Scientist: The target is a group 1 truncated hemoglobin: MKCFTYTQKLVVALLVMISLSACQSAPQSLYQRVGEQAGLERLVDAFINQIGQDDVVFHYFKQTNVSHFRTGFVSHLCDVLDGPCQYDGDSMVQIHTGMNINEHDFNHVVDLLIAAMDEVGIAHPVQNQILAKLAPMRSEIIKI

The starting minibinder is: DPLFFYYFFMPYMEPEDYENLVDFILENKDKISKKSFDTAVRKMKERLKEKDPKLLEKLLKRLGVI

Computed backbone of the complex, before any changes:
């Protein structure tokens, strides 16, 4: 009698163990792969540093509120990279409508972001996935 | 256009940050196109009209819009 009951408990335990292994194979989000909140803060701090070393962009940025930018951009990237954040600010379309932004200036800002991703050690395949997540914003910004 | 890089940061600006934008515009007025100037004024009106109408009036007067 106990042997039959014990055997059923072992079979159930094995089925639970198998189910747990299957759940653990789920792919990580980009948010997790960049190091979550702390990783995003390091990335944004590196981006601000890249801006600070760029002769053109630094001139404009030095008169802005760096703390407001840091906080807002970390939150925005967290949302875009499927983190636990919800960006509730203005859309890129709403902000940039009518600004006549050209590809050269936009690509310059993207190059500073890429340099920041290199600085913090984000692997290039991960960088490409981040850029793919950001790519829809490019078409919303430039075309408008 | 010197305003482009400022616009990149604009989604994250608080109302008080528009004082810095106006300072920048006045310092660089000869390098800023009329289209870019008018766009900045429109965006400033959109963002401040409800949040801080007194600040908006002050900044528009500084820019010579009103």
């Amino acid at each position: 009698m106990k042997c039959f009951t014990y055997t059923q408990k072992l079979v159930v335990a094995l089925l639970v163990m198998i189910s747990l292994s299957a759940c653990q194979s789920a792919p990580q989000s980009l948010y997790q792969r960049v190091g979550e909140q702390a990783g995003l803060e390091r990335l944004v701090d590196a981006f601000i540093n890249q801006i600070g070393q760029d002769d053109v962009v630094f001139h404009y940025f030095k008169q802005t509120n760096v703390s407001h930018f840091r906080t807002g951009f970390v939150s925005h990237l967290c949302d875009v990279l499927d983190g636990p954040c919800q960006y509730d600010g203005d859309s890129m379309v709403q902000i940039h409508t009518g600004m006549n932004i050209n590809e050269h200036d936009f690509n310059h800002v993207v190059d500073l972001l890429i340099a920041a991703m290199d600085e913090v050690g984000i692997a290039h395949p991960v960088q490409n996935q981040i850029l793919a997540k950001l790519a829809p914003m490019r078409s919303e910004i430039i075309k408008i | 256009d010197p305003l482009f890089f400022y616009y990149f940061f604009m989604p994250y600006m608080e109302p008080e940050d528009y004082e810095n934008l106006v300072d920048f515009i006045l310092e660089n007025k000869d390098k800023i196109s009329k289209k870019s100037f008018d766009t900045a004024v429109r965006k400033m009106k959109e963002r401040l009209k409800e949040k801080d109408p007194k600040l908006l009036e002050k900044l528009l007067k500084r820019l010579g819009v009103i």

Where do they meet?

Colleague: The binder's first helix lays aromatic side chains against a largely hydrophobic target surface that includes Phe47, Val57, Tyr60, Phe69, Met99 and Val109. Its other helices reach polar target residues such as Gln63, His68 and Asp90. All structures and binding outcomes here are computed, not measured.

Scientist: What happens to affinity when the binder's Glu14 is changed to Ala?

Colleague: Predicted affinity falls. Glu14 rests against target His68, and the variant has no reliable pose. Alanine may be too short to maintain that contact.

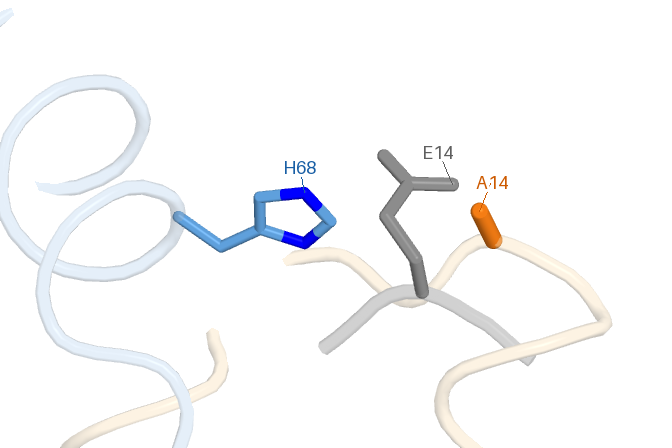
Glu14 to Ala beside target His68, with the old side chain gray, the new one orange and target residues blue. These views use one predicted model apiece and draw its polar contacts as dashes; the text goes by what most predictions agree on, which may be fewer bonds.

Scientist: What do Met10 to Gln and Glu16 to Ile do to affinity?

Colleague: They reduce it sharply in the prediction, leaving the pose uncertain. Met10 lies against target Ile95, while Glu16 only grazes target His68. A polar amide may suit Ile95 poorly, but either edit could be responsible.

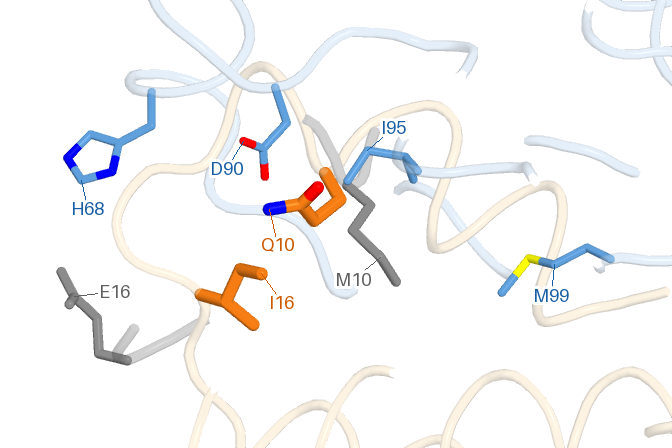
Met10 to Gln and Glu16 to Ile, with target His68, Asp90, Ile95 and Met99.

Scientist: Suppose Phe8 to Met and Asn20 to Met were introduced. What would happen to binding?

Colleague: It would be expected to weaken. Phe8 nestles against target Phe47, Phe69 and Val109, whereas Asn20 just brushes target Gln63 and Thr64. No dependable pose emerges. Losing the ring is a plausible cause, though the edits aren't separated.

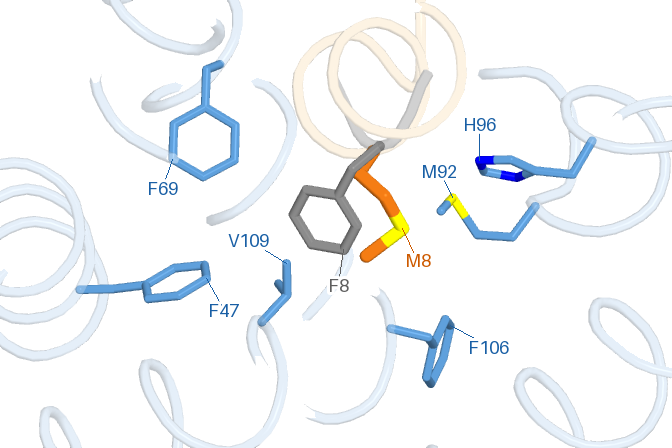
Phe8 to Met, with target Phe47, Phe69, Phe106 and Val109.

Scientist: Is the variant with Phe5 to Ala and Glu16 to Pro better, worse or the same?

Colleague: Far worse for predicted binding, with no clear placement. Phe5 covers target Val56, Val57, Tyr60, Asp105 and Val109, which alanine could hardly span. Proline might also disturb the binder's second helix.

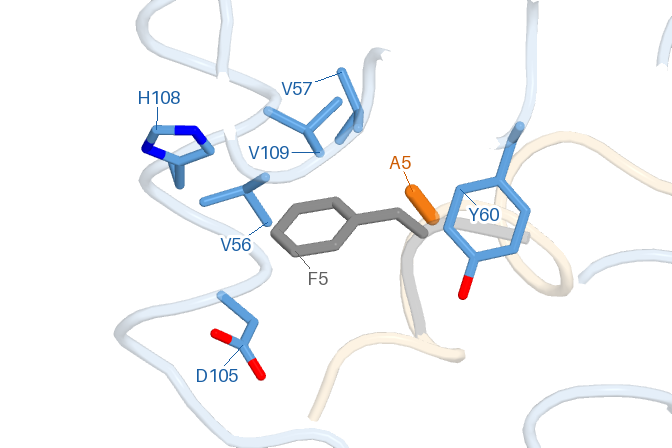
Phe5 to Ala, with target Val56, Val57, Tyr60, Asp105 and Val109.

Scientist: Do Phe5 to Leu, Tyr7 to Phe, Asn28 to Gln and Lys35 to Arg improve the fit?

Colleague: Yes, modelled binding improves greatly, and this becomes the working design. Leu5 keeps only target Val57. Phe7 retains target Met99 and adds Ile101, and the backbones of binder Phe7 and Phe8 now hydrogen-bond to target His96. Gln28 has no lasting contact, and Arg35 skims target Asn100. The first helix may be seated better, but no single edit can take the credit.

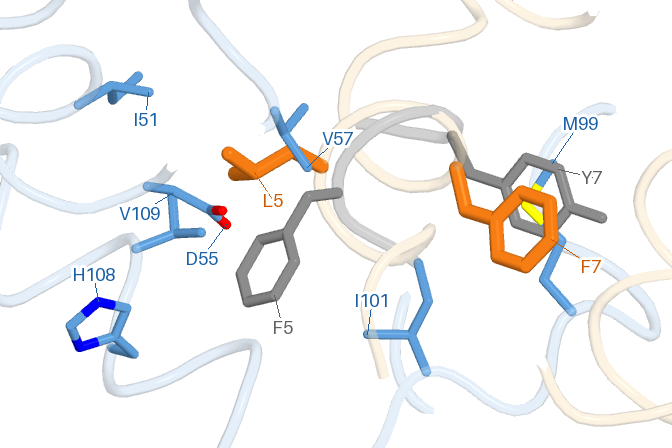
Phe5 to Leu and Tyr7 to Phe, with target Val57, Met99, Ile101 and Val109.

Scientist: Verdict on Leu5 to Met with Asn20 to Tyr?

Colleague: Predicted to be beneficial, so both join the working design. Met5 extends beyond target Val57 to Ile51 and Tyr60. Tyr20 gives up asparagine's hydrogen bond to target Asn65 but lies across Gln63, Thr64 and Asn65. Broader coverage at either position could explain the gain.

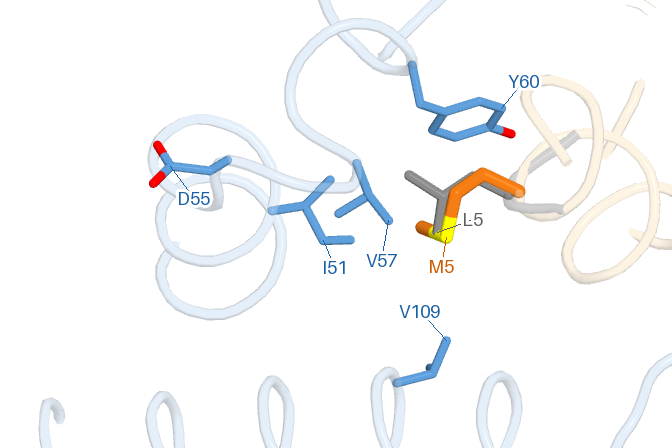
Leu5 to Met, with target Ile51, Val57 and Tyr60.

Scientist: What happens to affinity with Phe4 to Leu and Glu14 to Ala?

Colleague: Computed affinity falls steeply, and the pose is unresolved. Phe4 contacts target Val57, Ile101, Asp105 and Val109, and leucine may cover them less well. Glu14 to Ala was already unfavorable alone, so Phe4's share is uncertain.

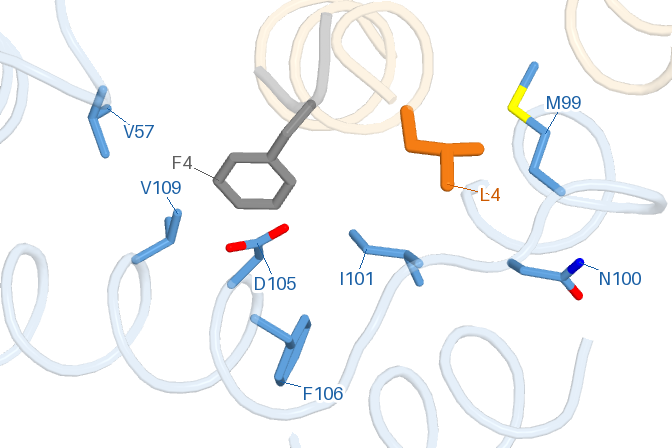
Phe4 to Leu, with target Val57, Ile101, Asp105 and Val109.

Scientist: What do Met10 to Ile and Glu27 to Asp do?

Colleague: They greatly reduce predicted affinity. Ile10 keeps target Met99 and adds Ile95, but the shorter Asp27 loses the hydrogen bond to target Gln63. Binder Phe8 also loses its bond to target His96. Either reduced reach at 27 or a branched residue unsettling the first helix could be the cause.

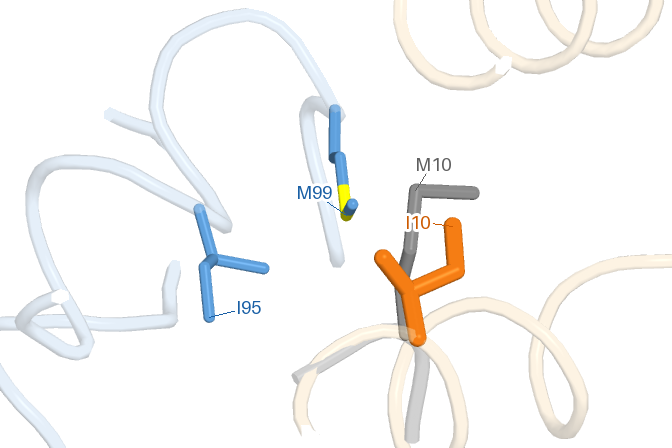
Met10 to Ile, with target Ile95 and Met99.

Scientist: Suppose Arg35 to Lys were introduced. What then?

Colleague: Probably little change in predicted binding, so Arg35 stays. Both side chains are long and positively charged, and both merely graze target Asn100.

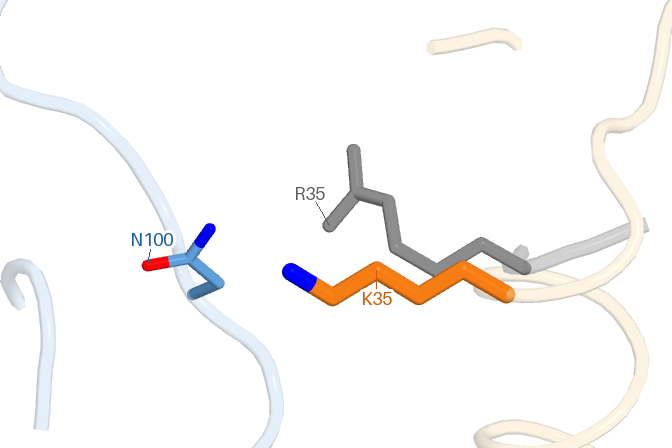
Arg35 to Lys beside target Asn100.

Scientist: How does the variant with Phe4 to Ile and Phe7 to Lys compare with the working design?

Colleague: Much worse in the prediction. Ile4 keeps target Asp105 but loses Val57, Ile101 and Val109. Lys7 preserves the backbone bond to target His96 and touches Met99 and Ile101. Lost packing at 4 may matter, as may placing a charge beside those greasy residues.

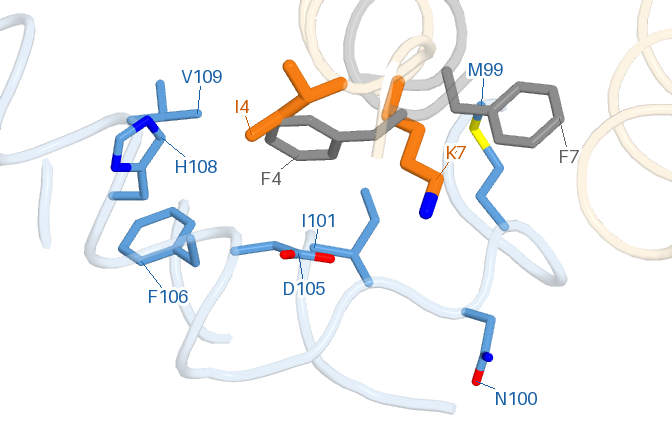
Phe4 to Ile and Phe7 to Lys, with target Met99, Ile101, Asp105 and Val109.

Scientist: Does Gln28 to Asn improve the fit?

Colleague: Yes, predicted binding improves, and the working design takes back its original Asn28. Neither residue holds a contact with the target. Binder Tyr6 gains one with target Gln63, but the contacts don't really explain the result.

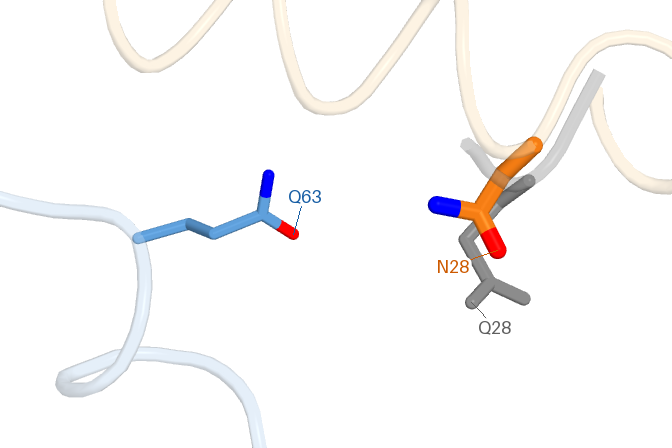
Gln28 to Asn, with target Gln63.

Scientist: Verdict on Pro11 to Phe with Arg35 to Lys?

Colleague: Strongly detrimental, as modelled. Pro11 fits against target Met92, Ile95 and His96. Phe11 reaches toward target Phe69, Phe73 and Tyr87 as the binder shifts, and binder Phe4 loses target Asp105 and Val109. Lys35 moves from target Asn100 to Gly98. That edit was neutral alone, so the bulky ring is the likelier cause.

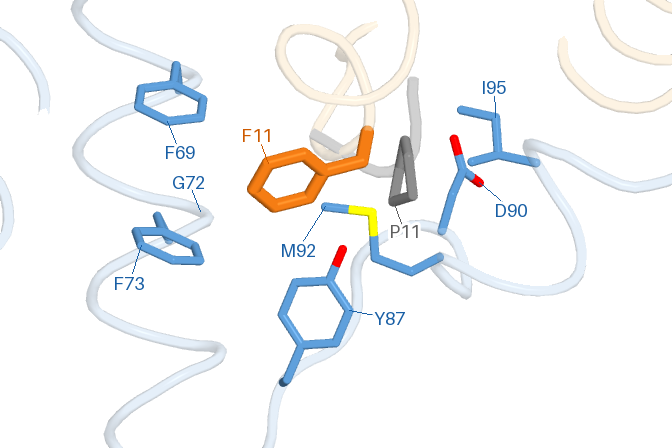
Pro11 to Phe, with target Phe69, Phe73, Tyr87, Met92 and Ile95.

Scientist: What happens to affinity with Met5 to Trp?

Colleague: Predicted affinity drops a long way. Trp5 keeps target Ile51 but trades Val57 and Tyr60 for Val109 and Leu112. Neighboring binder Tyr6 loses its hold on target Gln63. The large, rigid ring seems to fit only at its neighbors' expense.

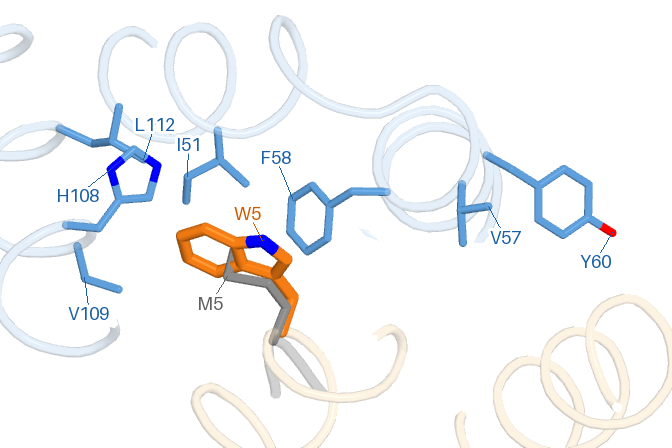
Met5 to Trp, with target Ile51, Val57, Tyr60, Val109 and Leu112.

Scientist: What do Arg35 to Lys and Glu50 to Asn do?

Colleague: They leave computed affinity about where it is, and neither is kept. Lys35 touches target Asn100 more lightly than arginine does. Position 50, in a binder loop, has no stable contact either way.

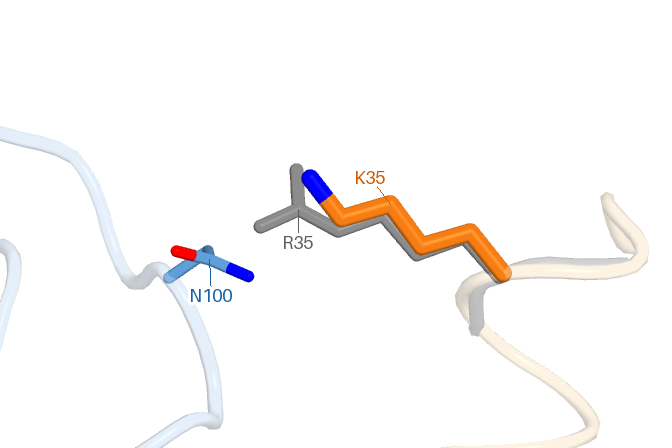
Arg35 to Lys, with target Asn100.

Scientist: Suppose Phe8 to Tyr, Phe9 to Trp, Pro11 to Leu and Asp23 to Glu were introduced together?

Colleague: Binding would be expected to weaken severely, with no trustworthy pose. Phe8 now sits against target Ile101, Phe106, Val109 and Ile141, and Phe9 against target Phe47, Tyr60, Phe69 and Val109. An added hydroxyl or extra bulk there or at Pro11 may be hard to accommodate. Asp23 is peripheral, though blame can't be assigned individually.

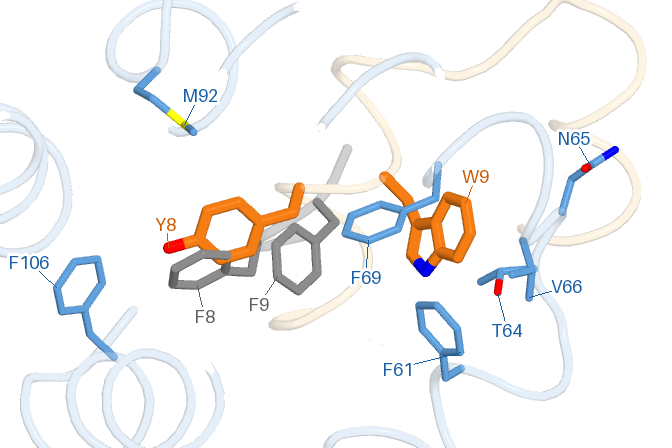
Phe9 to Trp and Phe8 to Tyr, with target Phe61, Phe69, Met92 and Phe106.

Scientist: Is the variant with Met5 to Phe, Tyr6 to Phe, Pro11 to Phe and Lys43 to Arg better, worse or the same?

Colleague: Far worse for predicted binding. Phe5 loses target Ile51 and Val57, and Phe6 lacks the hydroxyl that likely bonds to target Gln63's backbone. Arg43 swaps hydrogen bonds to the target backbone for a salt bridge with target Asp90. Phe11 again reaches target Phe73 and Tyr87 in a shifted pose, suggesting it contributes.

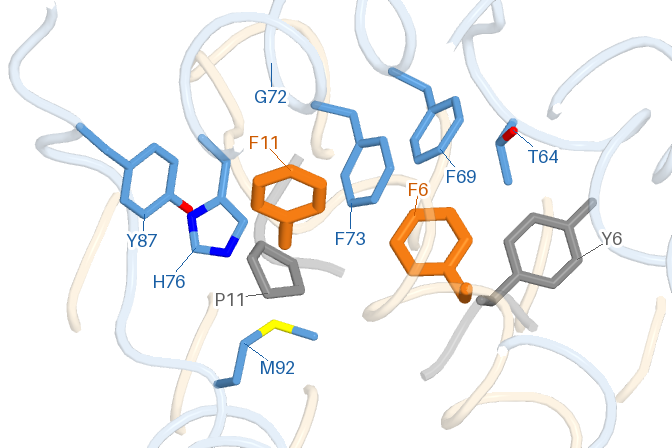
Pro11 to Phe and Tyr6 to Phe, with target Thr64, Phe69, Phe73 and Tyr87.

Scientist: Which design is best overall?

Colleague: The one carrying Phe5 to Met, Tyr7 to Phe, Asn20 to Tyr and Lys35 to Arg. It is predicted to bind far better than the start, with a confidently modelled interface: DPLFMYFFFMPYMEPEDYEYLVDFILENKDKISKRSFDTAVRKMKERLKEKDPKLLEKLLKRLGVI

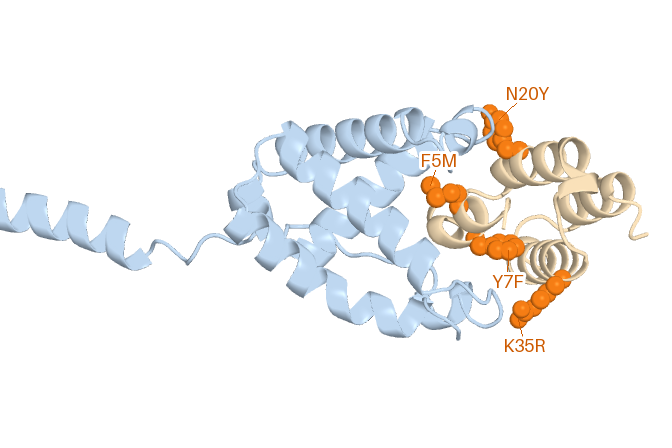
The final complex, with the target pale blue, the binder pale orange and side chains that differ from the start as orange spheres.

Scientist: So what does this target want from a binder?

Colleague: The predictions favor a hydrophobic first helix with carefully sized side chains. That means phenylalanines at 4, 8 and 9 around target Val109, flexible Met5 against target Ile51, Val57 and Tyr60, and Phe7 and Met10 beside target Met99. Compact Pro11 fits by target Met92, and the backbone at 7 and 8 bonds to target His96. Binder Tyr12 bonds to target His76, though it is never varied.

Around that core, they favor Glu14 and Asp17 at target His68, and Tyr6, Tyr20 and Glu27 at target Gln63. Binder Lys43 bonds to the target backbone, and Arg47 pairs with target Asp90. Position 35 accepts either Arg or Lys, while 28 does better with Asn than Gln.

The clearest things to avoid are Trp at 5 and Ala at 14. Bulk at 11 and replacing the core phenylalanines also look unfavorable, though that evidence comes from combined edits.